The starting design was a nanobody modelled against a bacterial histidine kinase, possibly just one domain of it. The structures were all computed, so every effect on binding described here is a prediction, not a measurement.

Target sequence: MKGRLLIVEDEPGIRNLLAQLFRAEGYETDVAVDGEEAIVYLQEAVYDLLLMDVNMPGRTGIEVLRHQDRIGRRVRTILMTALGEKEAMEEAKRLGVVAFFGKPFDIFELKKEVTVQISHDVSG

Starting nanobody: QLQLVESGGGLVQAGGSMRLSCAASRNIIDFSMGWHRQAPGKQRELVAKIIPNGLLYADSVKGRFTISRDNTKNTVYLQMNSLKVEDTAVYYCAALNGYNYDYYWGQGTQVTVSS

Backbone model:
């Protein structure tokens, strides 16, 4: 109804918090535990917004985005974990990242950003 | 909580078939059930998953592997056909709770595909 999210997070506490939060807000929410699982979800379904941790074991969040760009299937993304360098931030933006949130993050600010990014895309 | 026990692994020749089973300790109807694998020196990857809206398969296994479930037996299966040496891995059954999003993992079963 409100939109379809993919949440990619390897830390159980944060994963459970985010998934329950956005499901309660009325979003259709899928959950991946790592970058390898995320790629399969992104292959099989279309998401309005990807909410993804950068620092994951194995395939990182940036590597997921590079994979998606290589196959022509970019997705609007909020990255959790701020990138420090100008060139890294510019690459992330080219790959579809629309916002960055450091950990620990403000839950209310994250909810607001998800609303903005979903409404902007739908309002188009 | 939920306990998952895999069985059916072993040694098989390339081109062969094998079926893995995953027995759950309780009713699984409200869980998204899946199979993951981890090859030596590689990260664990999703192989196949049953979600409320359908089935997911990794590209590397599409057309060769089939996931299914029997809710009356609390069991999930992975039918693996046309096996390749690259399919050699420890295969893990996994369950995602549809209400609280807790993830549960089995201990794994070894599948070895010989040339």
């Amino acid at each position: 109804m409100k939109g379809r999210l993919l949440i990619v997070e390897d830390e159980p506490g944060i994963r459970n918090l985010l998934a329950q939060l956005f499901r309660a807000e009325g979003y259709e929410t899928d959950v991946a535990v790592d970058g390898e699982e995320a790629i399969v979800y992104l292959q099989e379904a279309v998401y309005d917004l990807l909410l993804m941790d950068v620092n994951m074991p194995g395939r990182t969040g940036i590597e997921v985005l590079r994979h998606q760009d290589r196959i022509g299937r970019r997705v609007r993304t909020i990255l959790m974990t701020a990138l420090g360098e100008k060139e890294a931030m510019e690459e992330a933006k080219r790959l579809g990242v629309v916002a960055f949130f450091g950990k620990p993050f403000d839950i209310f600010e994250l909810k607001k950003e998800v609303t903005v990014q979903i409404s902007h895309d739908v309002s188009g | 909580q939920l306990q998952l026990v895999e069985s059916g692994g072993g040694l098989v020749q390339a081109g062969g078939s094998m079926r893995l089973s995953c027995a759950a300790s309780r009713n699984i109807i409200d869980f998204s059930m899946g199979w993951h694998r981890q090859a030596p020196g590689k990260q664990r990857e999703l192989v196949a998953k049953i979600i409320p809206n359908g089935l997911l398969y990794a590209d590397s296994v599409k057309g060769r592997f089939t996931i299914s479930r029997d809710n009356t037996k609390n069991t999930v299966y992975l039918q693996m056909n046309s096996l390749k040496v690259e399919d050699t891995a420890v295969y893990y059954c996994a369950a995602l709770n549809g209400y609280n999003y807790d993830y549960y993992w089995g201990q794994g079963t070894q599948v070895t595909v010989s040339s």

Residues are numbered sequentially along each chain, not by an antibody scheme. The binder's CDR2 and nearby framework lay along one target helix: L46 packed against target E37 and V40, and L56 against Y41 and E44. Binder K49 formed a salt bridge with target E37 and a hydrogen bond to Y41, while binder K62 paired with E44. CDR3 reached a second helix, where Y101 rested on target A19, Q20 and R23 and on the adjacent strand's V31.

## Round 1: G98Y

G98Y added an aromatic ring to a CDR3 glycine that made a backbone hydrogen bond to target R23. The variant was predicted to bind far worse than the start, and no reliable complex emerged. The loop may have been unable to accommodate so large a side chain.

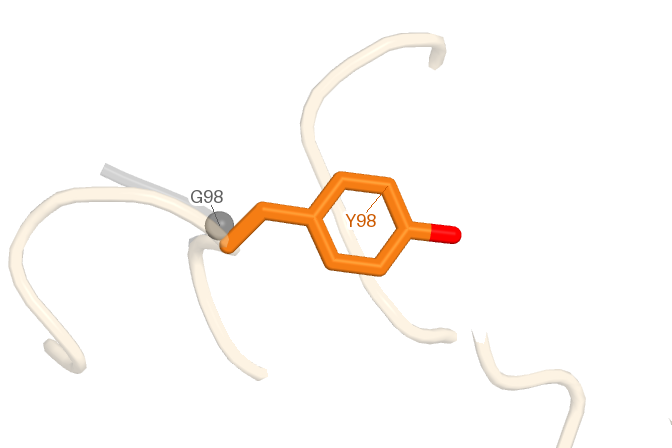
G98Y is shown with no target residue near enough to draw; close-ups use gray for the old side chain, orange for the new and blue for target residues. These views use one predicted model apiece and draw its polar contacts as dashes; the text counts only contacts that most of the models share.

## Round 2: L55I+Y57H

L55I+Y57H changed two CDR2 residues: L55 grazed target E44, and Y57 made a backbone hydrogen bond to target Q43. The result was a better predicted binder and became the working design.

I55 still only brushed E44, and H57 lightly touched target V40 and E44. Binder I51 gained packing against target Y41, while binder Q43 lost its contact with target G58. CDR2 may have settled more favorably, but neither mutation can be credited alone.

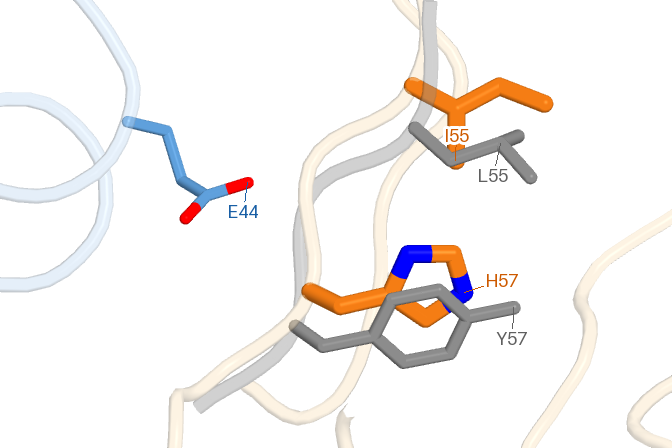
L55I+Y57H is shown with target E44.

## Round 3: N53Q

N53Q lengthened a CDR2 amide that hydrogen-bonded to target E28. Predicted binding was essentially unchanged, so the working design kept N53. Q53 only skimmed target R4, E28 and D30, while binder Q43 gained contacts with target G58 and the R59 backbone. The loss and gains may have cancelled.

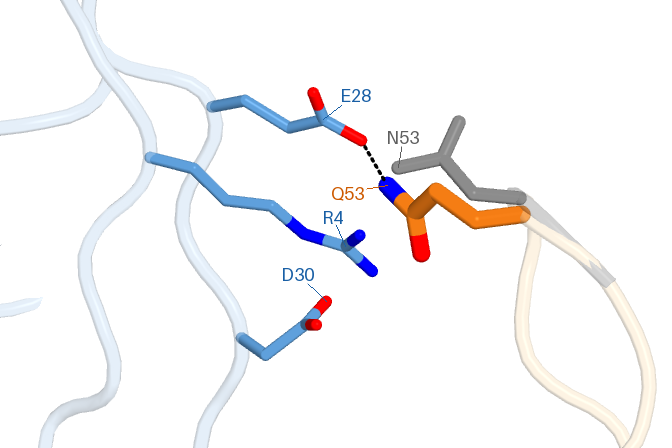
N53Q is shown with target R4, E28 and D30.

## Round 4: I51H

I51H put a polar ring in place of the CDR2 isoleucine that packed against target Y41. This made a poorer predicted binder, which was set aside. The nanobody adopted a different pose, with H51 hydrogen-bonding to target D34 and lying against E36, P57 and G58. Losing the nonpolar contact with Y41 may have loosened the earlier arrangement.

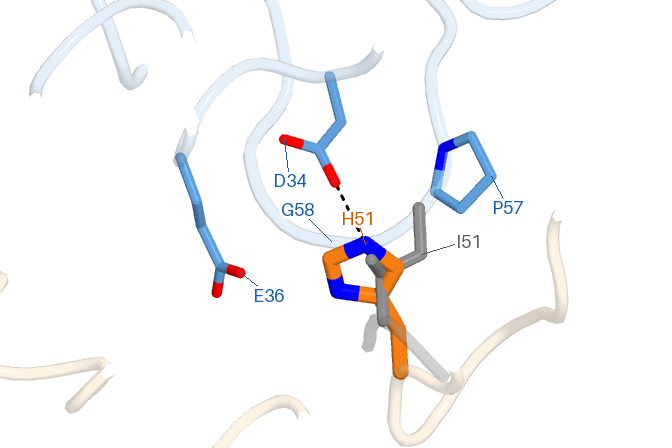
I51H is shown with target D34, E36, P57 and G58, the old binder overlaid on the new pose.

## Round 5: L56V+L96W

L56V+L96W shortened the CDR2 leucine on target Y41 and E44 and enlarged the CDR3 leucine on target V31. Predicted binding was far worse, and the nanobody could not be placed reliably. Valine may have fallen short of the helix, or tryptophan may have crowded the strand.

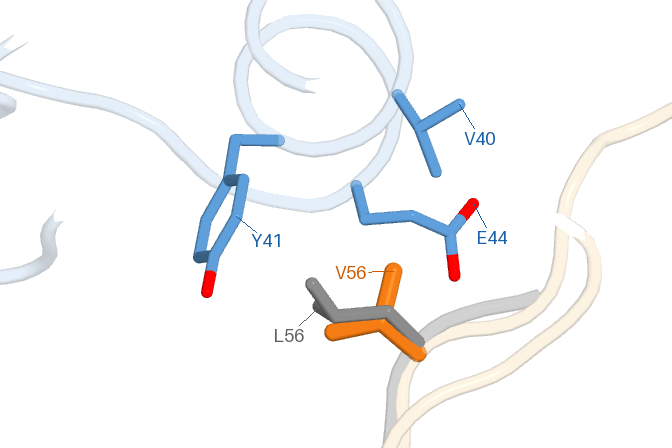
L56V is shown on the earlier pose with target V40, Y41 and E44.

## Round 6: I51T

I51T kept the branched shape of the residue against target Y41 but made it smaller and more polar. The variant was predicted to bind far worse, with no convincing pose. Branching alone seemed insufficient, suggesting that isoleucine's nonpolar bulk mattered.

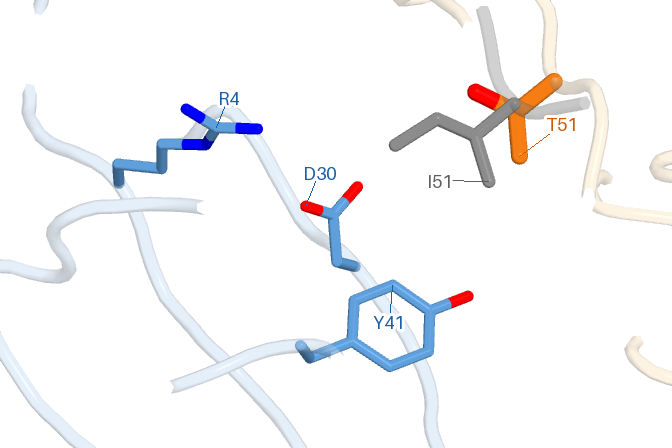
I51T is shown on the earlier pose with target R4, D30 and Y41.

## Round 7: I51R+N100T

I51R+N100T placed a positive charge at the contact with target Y41 and replaced a CDR3 asparagine that grazed target N16 and Q20. A far poorer predicted binder resulted, without a dependable pose. Arginine may have been unwelcome near target R4, although N100T could also have contributed.

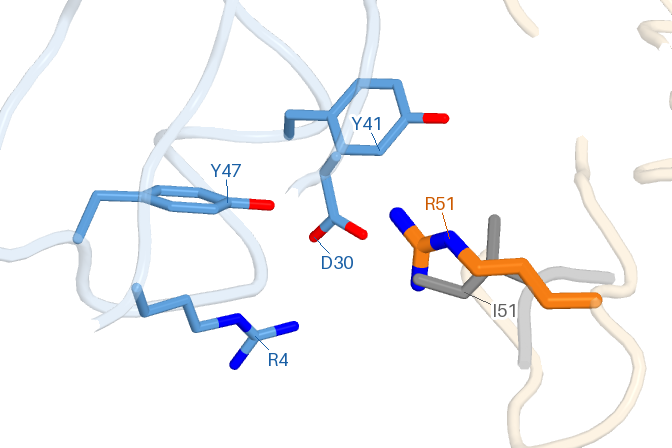
I51R is shown on the earlier pose with target R4, D30, Y41 and Y47.

## Round 8: N100L

N100L exchanged the amide at the edge of target N16 and Q20 for a similarly sized hydrocarbon. The design was predicted to bind far worse, and its placement became uncertain. Such light contacts did not explain the loss; the asparagine may have helped shape CDR3.

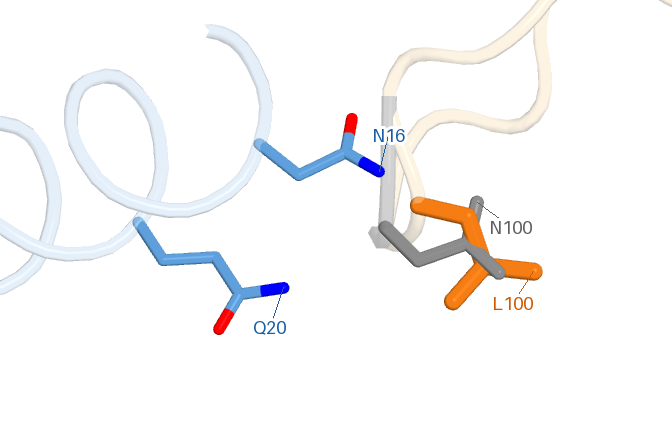
N100L is shown with target N16 and Q20.

## Round 9: L56I+A58F

L56I+A58F shifted the branch point of the leucine on target Y41 and E44 and enlarged a CDR2 alanine that just reached target V40. The pair gave a far poorer predicted binder with no trustworthy complex. Either the altered shape or the added ring could have spoiled the fit along the helix.

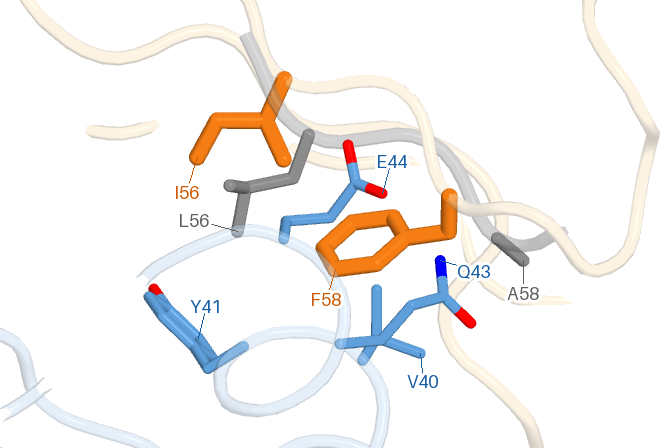
L56I+A58F is shown on the earlier pose with target V40, Y41, Q43 and E44.

## Round 10: Y101R

Y101R replaced the CDR3 tyrosine that, in the working design, covered target N16, A19, Q20 and V31 and made a backbone hydrogen bond to R15. Binding was predicted to be far worse, and no pose could be trusted. Arginine probably substituted poorly for the ring over A19 and V31, while bringing positive charge toward target R15 and R23.

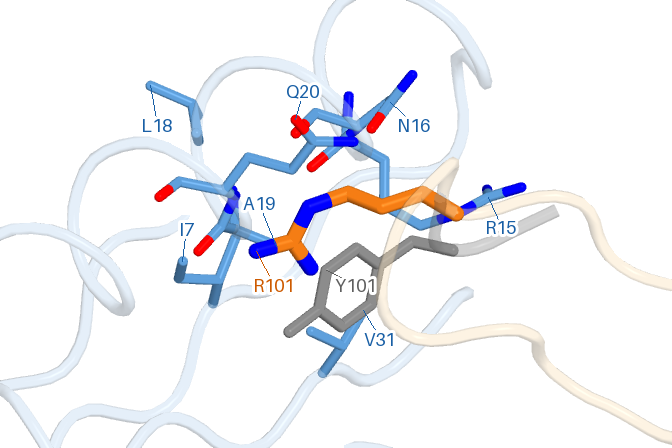
Y101R is shown on the earlier pose with target residues including R15, N16, A19, Q20 and V31.

## Round 11: N53W

N53W traded the small amide bonded to target E28 for an indole. This variant was predicted to bind better and was carried forward as the working design.

W53 packed against target R4, D30 and A45 and hydrogen-bonded to D30. Binder Q43 also gained contacts with target G58 and R59, but these had appeared with N53Q without net benefit. The likelier cause was therefore the indole, which combines a broad packing surface with a hydrogen-bond donor.

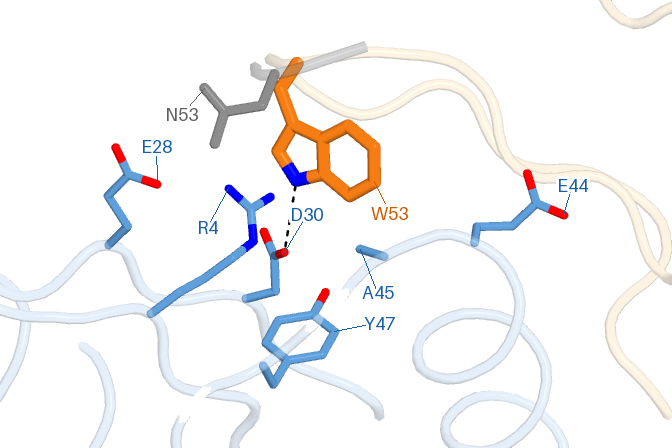
N53W is shown with target R4, E28, D30, E44, A45 and Y47.

## Round 12: W53Q+H57Y

W53Q+H57Y removed the indole from target R4, D30 and A45 and restored tyrosine where H57 now made a backbone hydrogen bond to target Q43. It was a poorer predicted binder, so W53 and H57 stayed.

Q53 only grazed R4 and D30, and Y57 brushed target V40 and E44. Binder I51 also lost its packing against target Y41, and binder Y101 its backbone bond to R15. The result was consistent with a useful indole but did not isolate it.

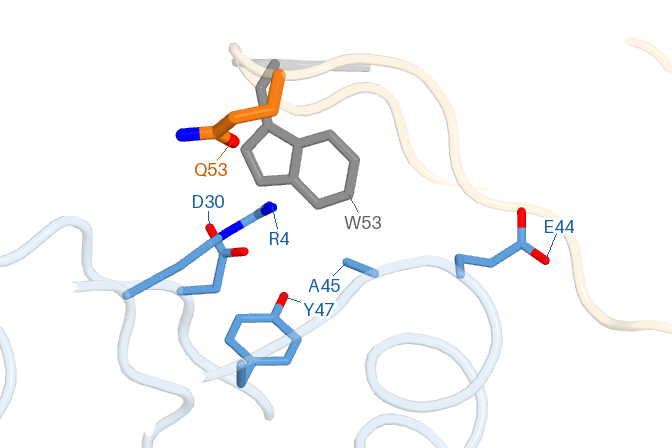
W53Q is shown with target R4, D30, E44, A45 and Y47.

## Round 13: I51P+Y103V

I51P+Y103V replaced both the isoleucine on target Y41 and a CDR3 tyrosine that lay on target V33 and hydrogen-bonded to E37. The variant was predicted to bind far worse and had no credible pose. Proline may have distorted CDR2, and valine could not supply tyrosine's hydroxyl; either might have been enough.

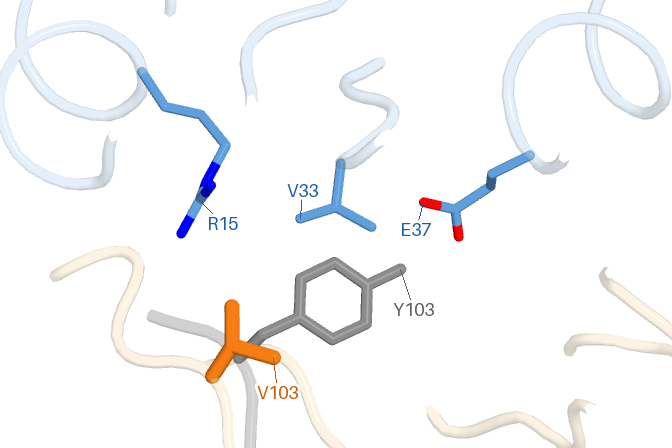
Y103V is shown on the earlier pose with target R15, V33 and E37.

## Round 14: G98N

G98N added a small polar side chain to the glycine, which by then only brushed target R23. The outcome was a better predicted binder, adopted as the working design. N98 made a backbone hydrogen bond to R23. Asparagine may have steadied the loop in a suitable shape without tyrosine's bulk.

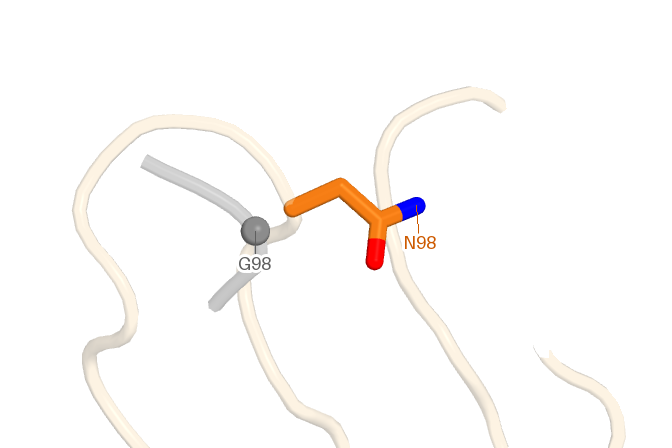
G98N is shown with no target residue near enough to draw.

## Round 15: L56M+L96V

L56M+L96V put a more flexible chain at the contact with target Y41 and E44 and shortened the leucine on target V31. This combination was predicted to bind far worse, leaving no reliable pose. At least one leucine probably provided a close fit, though the pair could not show which.

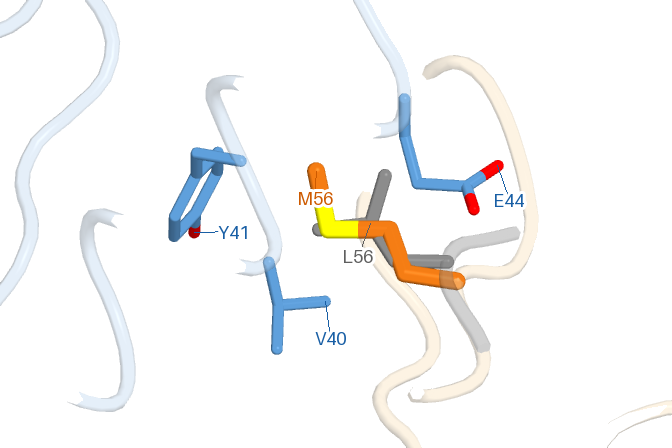
L56M is shown with target V40, Y41 and E44.

## Round 16: I55R+Y101H

I55R+Y101H added charge where I55 grazed target E44 and shrank the ring that covered target N16, A19, Q20, R23 and V31 and hydrogen-bonded to R23. Predicted binding was worse, and neither mutation was kept.

R55 still scarcely reached E44. H101 retained packing against N16, A19 and V31 and made hydrogen bonds to N16 and, through backbone, R15, but lost Q20 and R23. Its shorter reach was a plausible cause, although I55R could not be excluded.

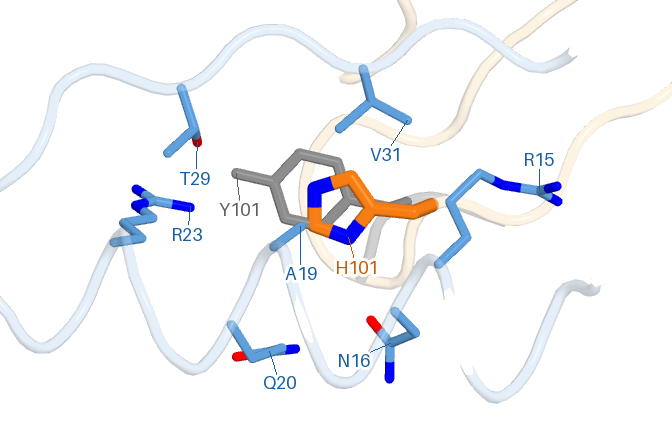
Y101H is shown with target R15, N16, A19, Q20, R23, T29 and V31.

## The final design and the target's preferences

The best design came from round 14 and carried N53W+L55I+Y57H+G98N. It was predicted to bind far better than the start, with moderate confidence in the modelled interface.

Final nanobody: QLQLVESGGGLVQAGGSMRLSCAASRNIIDFSMGWHRQAPGKQRELVAKIIPWGILHADSVKGRFTISRDNTKNTVYLQMNSLKVEDTAVYYCAALNNYNYDYYWGQGTQVTVSS

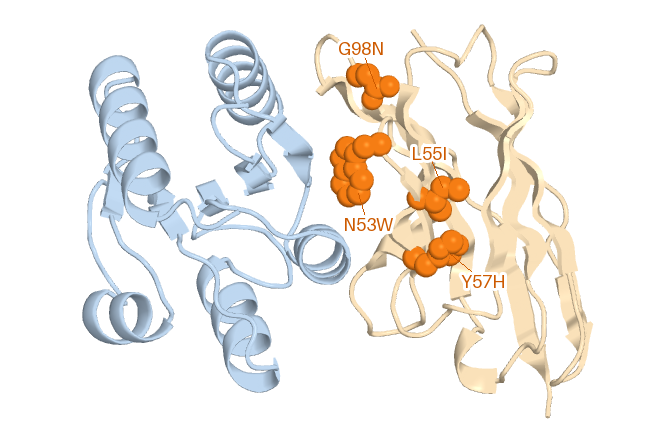
The final complex is shown with the target pale blue, the binder pale orange and side chains that differ from the start as orange spheres.

Along the target helix bearing Y41, the predictions favored nonpolar packing bordered by salt bridges. Binder L46 and L56 supplied packing, while binder R44, K49 and K62 paired with target D34, E37 and E44 respectively. Of these, only L56 was varied, always alongside another mutation. Binder I51 was preferred to every replacement tried, although its contact with Y41 came and went. I55 and H57 were favored as a pair.

Elsewhere, the predictions favored large aromatics able to hydrogen-bond: binder W53 at target D30 and A45, Y101 across A19, R23 and V31, and, on weaker evidence, Y103 at V33 and E37. Small polar asparagines suited binder positions 98 and 100, which made backbone bonds to target R23 and N16. The models argued against a bulky ring at binder position 98, leucine at 100, arginine at 101, polar residues at 51, and changing the leucines at 56 and 96 together.